User: The target is a ferritin-like domain-containing protein from an Actinomycetes bacterium.

Target sequence: MDRRSFVKGTLVAVPGAVVLQSAPAWAQSPGYGSDIDILNYALVAEYFLSEFYRRGKVQMSGKGARYIQSIGDDEDGHIAAITQTIQNLGGSPVQAPGLDYGKALTSQSTFLEFALRFENLFARAYLGAAPAIQNKEILQAAAGIYGVEERHAAIVAQLLGREPEGGVYVGAVNEPTDKATVLKAIEPYLKGAKAATSGAAVTL

Starting nanobody, numbered sequentially like the target: QVQLVESGGGLVQPGRSLRLSCAASGYTISGPRLAWYRQAPGKQRELVASISGVGSTDYADSVKGRFTISRDNGKNTVYLQMNSLKPEDTAVYYCNVYFQDYWGQGTQVTVSS

The two are predicted to dock like this:
């Protein structure tokens, strides 16, 4: 977690080639690896969201069902775009992991509460990875996806009846979440044997 | 570059079956959502079936229980098994990777007595 940057904990020290936890953000992101590794990390998050929305849409009716369908389509679009980008870089896209969302899919309210939680988690995951991205075009694409994930969060929060400040968004600047924290948060939903054989996020 | 080649269409009598194939090259299809669409003369292209990277499927109401989408990642191929065909299923069938603008020629399915 000890990360950095635009979060309200921005550190002040910036010595010459050495920077504290808030150093050039990308230089302070060990464990992210190459741009291909980051894209595969993002790809796991997108598989997670896409399947969550597809399996959970049965909990919705009327206008809410249409919104959830549209959000799920966006996640499928993210999967396709990230897959293409990894291949263009000469990398190998990871396979979708086995997923079991447990009680998150048992009612409309739990589905929507978990949808909001996951959208915020993965939006923060993009923020956490952003400093480690070397290719500026990939960074720009990731920022685009980040913006859409936050709008998804806002729609889900609206379906839950949440207030704008404190319910839909908190403060003027979102906080990043580091890769280790994100992977730990999704680990309960990864099937053990399938996660191991499919190259789950833990092995990325 | 990316090519999708549909095959397996033909002329069949109502109640019969066909299996469509879509072979992909230049794009690895194992993770993205894949879809079959169809377009009858004078109609808009419509989604028939889709399948996710983990195997979750979705079907148009008009084909549920009759059509089955599947994928073979080893052959980089997606399939549509079409059972109990009706004249209303007559169309050109296309496969597609969701949100990619890659379209092949399609394969004609004609259900007629």
């Amino acid at each position: 977690m000890d990360r950095r940057s635009f979060v309200k904990g921005t550190l002040v020290a910036v010595p010459g080639a050495v920077v504290l936890q808030s150093a050039p953000a990308w230089a302070q992101s060990p464990g992210y690896g190459s741009d291909i590794d980051i894209l595969n990390y993002a790809l796991v998050a997108e598989y997670f969201l896409s399947e969550f929305y597809r399996r959970g849409k049965v909990q919705m009716s009327g206008k809410g069902a249409r919104y959830i369908q549209s959000i799920g389509d966006d996640e499928d679009g993210h999967i396709a775009a990230i897959t293409q980008t990894i291949q263009n870089l000469g990398g190998s896209p990871v396979q979708a992991p086995g997923l079991d969302y447990g009680k998150a899919l048992t009612s409309q309210s739990t589905f929507l509460e978990f949808a909001l939680r996951f959208e915020n988690l993965f939006a923060r995951a993009y923020l956490g990875a952003a400093p480690a991205i070397q290719n500026k075009e990939i960074l720009q694409a990731a920022a685009g996806i980040y913006g859409v994930e936050e709008r998804h969060a806002a729609i889900v929060a609206q379906l839950l009846g949440r207030e704008p400040e404190g319910g839909v968004y908190v403060g003027a600047v979102n906080e990043p979440t580091d890769k280790a924290t994100v992977l730990k948060a999704i680990e309960p939903y990864l099937k053990g044997a399938k996660a191991a054989t499919s190259g789950a996020a833990v092995t990325l | 570059q990316v090519q999708l080649v549909e095959s397996g269409g033909g002329l069949v009598q109502p109640g019969r079956s066909l299996r469509l194939s879509c072979a992909a090259s230049g794009y690895t299809i194992s993770g993205p959502r894949l879809a079959w669409y169809r377009q009858a003369p004078g109609k808009q292209r419509e989604l028939v079936a889709s399948i996710s990277g983990v195997g979750s499927t979705d079907y148009a109401d008009s084909v549920k229980g009759r059509f089955t989408i599947s994928r073979d990642n080893g052959k980089n191929t997606v399939y549509l098994q079409m059972n109990s065909l009706k004249p209303e299923d007559t169309a050109v069938y296309y496969c597609n990777v969701y949100f990619q603008d890659y379209w092949g020629q399609g394969t004609q399915v004609t259900v007629s007595s």

Model: Every structure and effect described here is a computed prediction, not a measurement.

User: Suppose the binder carries Thr28Val in CDR1 and Asp58Leu in CDR2. Does it become a poorer binder?

Model: Yes, it is predicted to be poorer, so the starting design remains the reference. Binder Thr28 hydrogen-bonds to target Gln87 through both backbone and side chain, while Asp58 only grazes target Arg54 and Lys57. The variant has no reliable pose. Losing the threonine hydroxyl may matter, but this step cannot separate the edits.

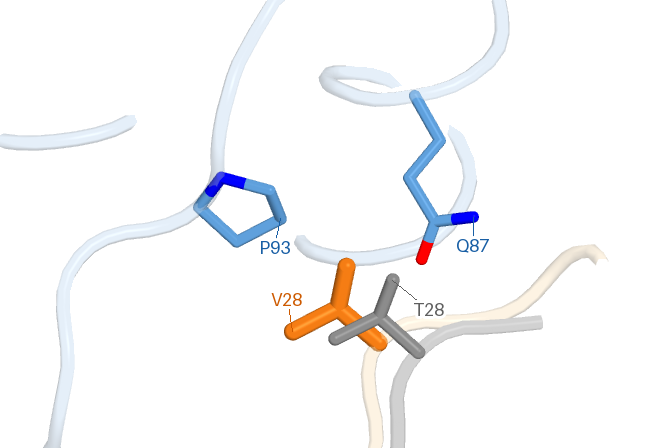
Thr28Val beside target Gln87 and Pro93, with the old side chain gray, the new one orange and target residues blue. Only one of the repeated predictions is pictured each time, with dashes for its possible hydrogen bonds; some don't hold up in repeat predictions, and the text doesn't count them.

User: Thr28Ser on its own: good idea or bad idea for binding?

Model: Bad idea; predicted binding drops. Serine keeps the backbone hydrogen bond to target Gln87 but loses the side-chain one, despite having a hydroxyl. Threonine's methyl group may help hold that hydroxyl in position.

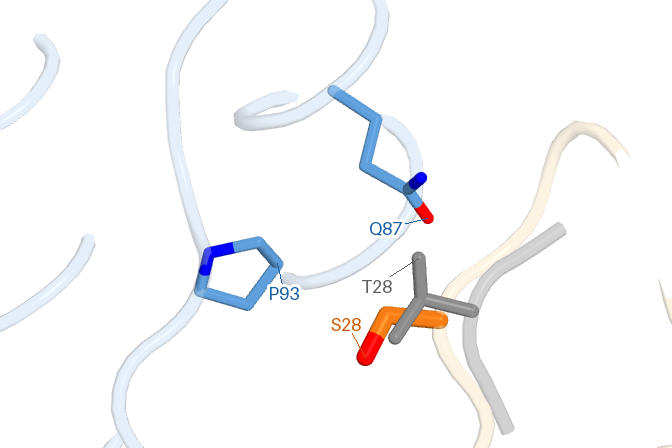
Thr28Ser with target Gln87 and Pro93.

User: Does Asp58Trp undermine what the reference already does well?

Model: Yes, it severely undermines predicted binding. The aspartate lies at the edge of target Arg54 and Lys57, and the tryptophan variant cannot be placed with confidence. A small acid plausibly suits that positive patch better than a bulky, neutral ring.

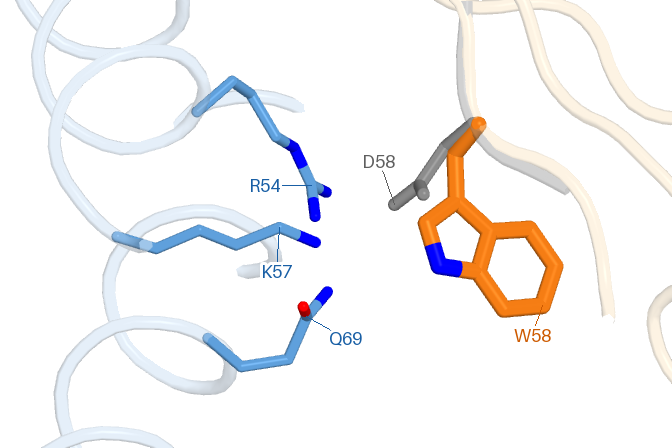
Asp58Trp laid onto the reference pose, with target Arg54, Lys57 and Gln69.

User: Is the Gly53Ile version, edited in CDR2, a better binder than the reference?

Model: No, it is predicted to be far poorer. Binder Gly53 just brushes target Ala96, and no dependable pose emerges with isoleucine. The loop may need glycine's backbone freedom or lack room for a branched side chain.

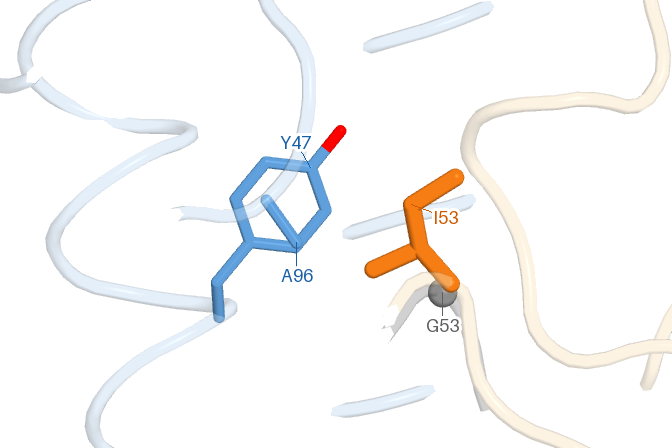
Gly53Ile laid onto the reference pose, with target Tyr47 and Ala96.

User: Suppose CDR3 carries Gln100Gly. Is binding weaker?

Model: Yes, it is expected to be weaker. Binder Gln100 rests against target Ala80 and hydrogen-bonds to its backbone, whereas glycine makes no lasting contact. Binder Pro32 also loses touch with target Ala80, and binder Phe99 with target Gly77, suggesting that the glutamine helps seat its neighbours on this helix.

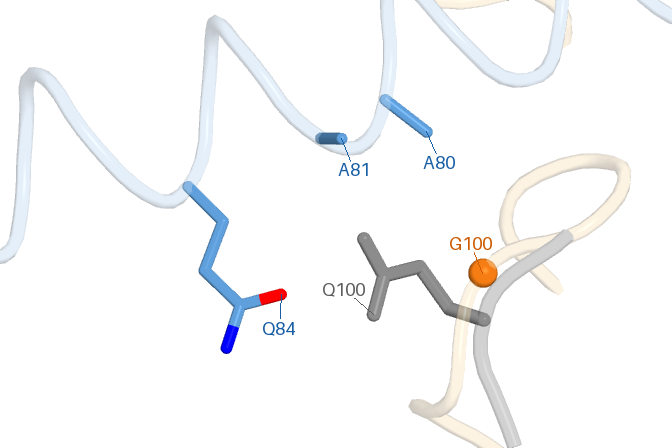
Gln100Gly with target Ala80, Ala81 and Gln84.

User: Tyr98Arg and Phe99His together in CDR3: good idea or bad?

Model: Good idea; predicted affinity rises, and this variant becomes the reference. At binder position 98, tyrosine's packing against target Asp76 gives way to an arginine salt bridge with target Asp73. His99 keeps phenylalanine's contacts with target Asp73, Asp76 and Gly77, and adds hydrogen bonds to the side chain and backbone of Asp73.

Elsewhere, binder Thr28 gains contact with target Pro93, while binder Val54 loses target Ala96. Positive charge and hydrogen bonding seem to suit this acidic patch, though neither edit can take the credit alone.

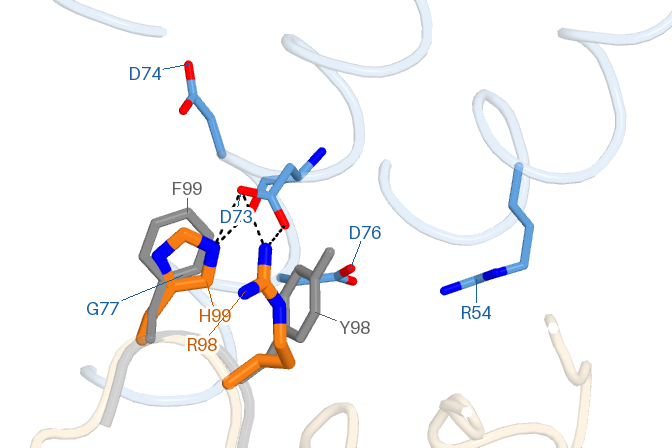
Tyr98Arg and Phe99His with target Arg54, Asp73, Asp74, Asp76 and Gly77.

User: Does Ser30Ile in CDR1 undermine what the new reference does well?

Model: No, it builds on it, improving predicted binding, and is carried forward. Serine hardly reaches target Gln95, whereas isoleucine lies against both Pro93 and Gln95. The larger, nonpolar side chain probably covers this target loop better.

The surroundings shift too. Binder framework residue Asn73 gains a hydrogen bond to target Gln95, and binder Val54 regains target Ala96. Binder Thr28 trades its side-chain hydrogen bond to target Gln87 for packing, and binder Tyr27 lets go of target Ala80 and Thr83.

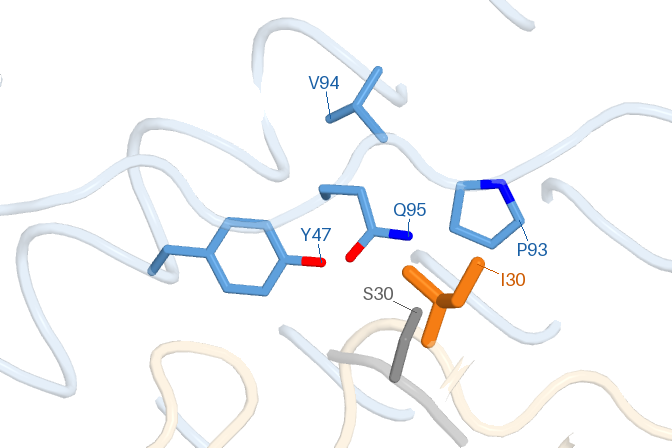
Ser30Ile with target Tyr47, Pro93, Val94 and Gln95.

User: Is the Gly31Met version a better binder than the reference?

Model: No, its modelled binding is much poorer. This CDR1 glycine sits just within reach of target Tyr47, Ile79 and Thr83. Methionine may be too large for the space, but there is no trustworthy pose to confirm that.

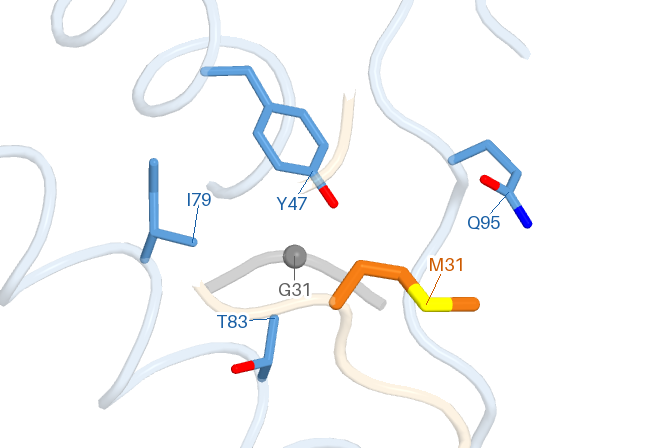
Gly31Met laid onto the reference pose, with target Tyr47, Ile79, Thr83 and Gln95.

User: Suppose Gln100Leu is present. Does that make a poorer binder?

Model: Yes, a poorer one by prediction. Leucine still touches target Ala80 but cannot make glutamine's hydrogen bond to its backbone. Binder Gly26 gains a backbone hydrogen bond to target Gln87, and binder Tyr27 recovers target Ala80 and Thr83. However, binder Thr28 loses its packing against target Gln87, and binder Asn73 its bond to target Gln95. With glycine also falling short here, the amide appears to matter.

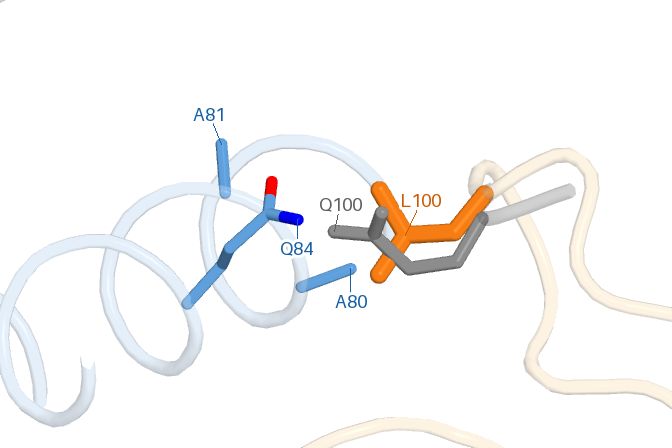
Gln100Leu with target Ala80, Ala81 and Gln84.

User: Thr57Gln in CDR2: good idea or bad idea?

Model: Neither, really. Predicted binding holds steady, and the reference keeps threonine. Binder Thr57 only skims target Arg54, and glutamine finds no stable partner, so this side chain probably contributes little.

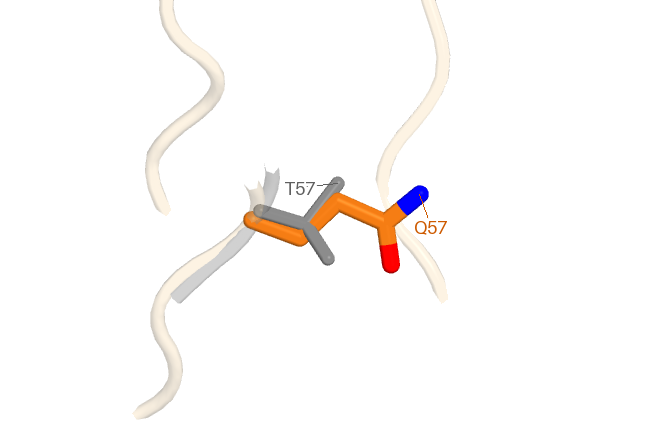
Thr57Gln, with no target residue close enough to be drawn.

User: Does Ser56Asn, next door, undermine the reference?

Model: Yes, computed binding falls sharply. Binder Ser56 hydrogen-bonds to target Glu51 and Arg54 and nestles against the arginine, while asparagine makes only glancing contact with target Arg54 and Asp76. Binder Asp58 also loses a salt bridge it now makes with Arg54, and binder Gln100 its packing against target Ala80. Asparagine is polar too, so the site seems to need the fit of a short hydroxyl.

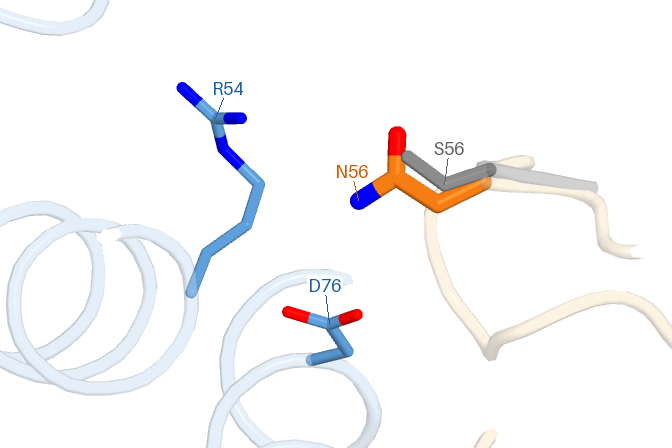
Ser56Asn with target Arg54 and Asp76, the old binder laid onto the new pose.

User: Is the Val54Ala version, also in CDR2, a better binder?

Model: Yes, it is predicted to be better, and it becomes the reference. Valine touches target Glu51 and Ala96, while alanine keeps only Glu51. The contacts do not explain the gain, though a smaller side chain might let the loop settle more easily.

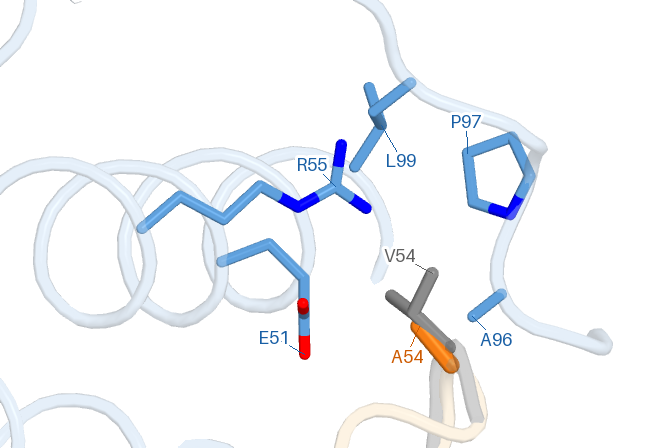
Val54Ala with target Glu51, Arg55, Ala96, Pro97 and Leu99.

User: Suppose CDR1 carries Pro32Asp. Is the binder poorer for it?

Model: Yes, far poorer in the prediction. Binder Pro32 sits against target Ala80 and Thr83, and the aspartate variant has no convincing pose. The edit likely puts a charge against an uncharged surface while removing proline's restraint on the loop.

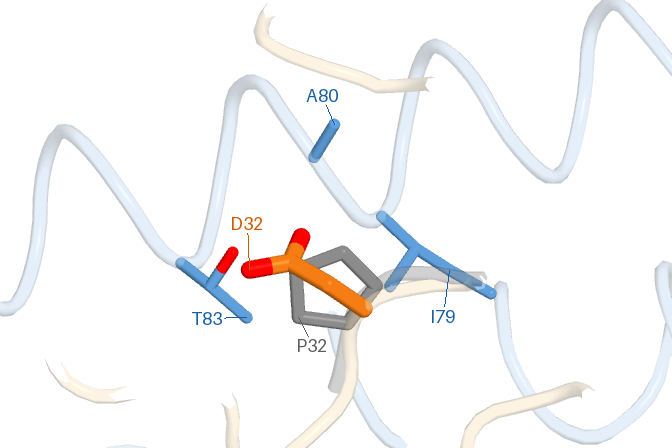
Pro32Asp laid onto the reference pose, with target Ile79, Ala80 and Thr83.

User: His99Lys: good idea or bad idea for binding?

Model: Bad idea; predicted binding drops steeply. Histidine hydrogen-bonds to target Asp73 and fits against Asp73, Asp76 and Gly77. With lysine the binder adopts a different pose, where the new residue touches and hydrogen-bonds to target Ser70 and forms a salt bridge with target Asp74. Positive charge apparently cannot replace the ring's fit, even on an acidic patch.

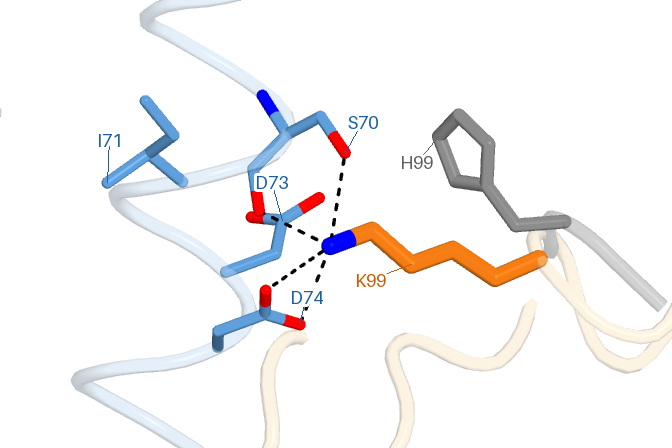
His99Lys with target Ser70, Ile71, Asp73 and Asp74, the old binder laid onto the new pose.

User: Do Ala54Ser and His99Tyr together undermine the reference?

Model: Yes, they weaken predicted binding, and neither is kept. Binder Ala54 rests on target Glu51, whereas serine only grazes Glu51 and Ala96. Tyrosine preserves histidine's packing but not its hydrogen bonds to target Asp73. Binder Arg98 also loses its salt bridge to Asp73, binder Ser52 its hydrogen bond to target Glu51, and binder Tyr27 its contact with target Gln84. The looser hold on Asp73 is a plausible cause, but either edit could be responsible.

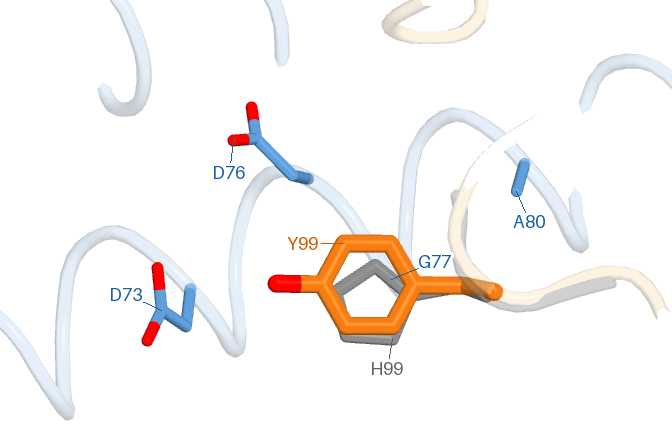
His99Tyr with target Asp73, Asp76, Gly77 and Ala80.

User: Which design is best overall, and what does this target want from a binder?

Model: The best design carries Ser30Ile, Val54Ala, Tyr98Arg and Phe99His. It is predicted to bind far better than the starting nanobody, with a confidently modelled interface.

Its sequence: QVQLVESGGGLVQPGRSLRLSCAASGYTIIGPRLAWYRQAPGKQRELVASISGAGSTDYADSVKGRFTISRDNGKNTVYLQMNSLKPEDTAVYYCNVRHQDYWGQGTQVTVSS

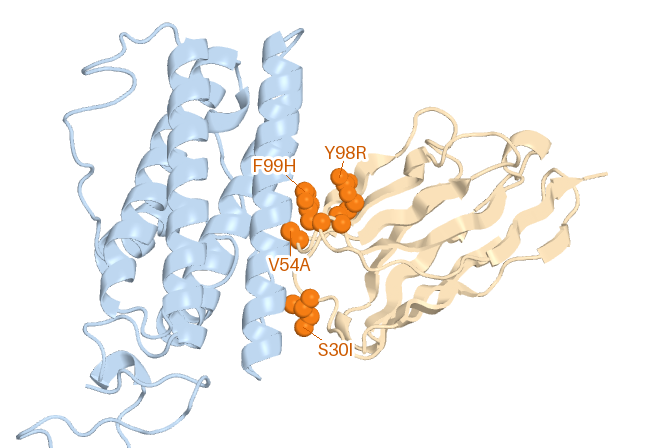
The whole final complex, with the target pale blue, the binder pale orange and side chains that differ from the start as orange spheres.

In CDR3, the predictions favor polar side chains that fit the target's helix: Arg98 and His99 together at target Asp73, and the Gln100 amide at the backbone of target Ala80. Binder Tyr102 adds a hydrogen bond to target Gln84.

In CDR1, they favor Thr28 at target Gln87, nonpolar Ile30 against target Pro93 and Gln95, and Pro32 against target Ala80 and Thr83. Binder Arg33 forms a salt bridge with target Asp76, although no edit tests it.

In CDR2, they favor small residues around target Glu51, namely Ala54 and Ser56 alongside the untested Ser52, with acidic Asp58 facing target Arg54.

The predictions argue against bulk at binder Gly31, Gly53 or Asp58, an acid at Pro32, an amide at Ser56, lysine at His99, and removing the amide of Gln100.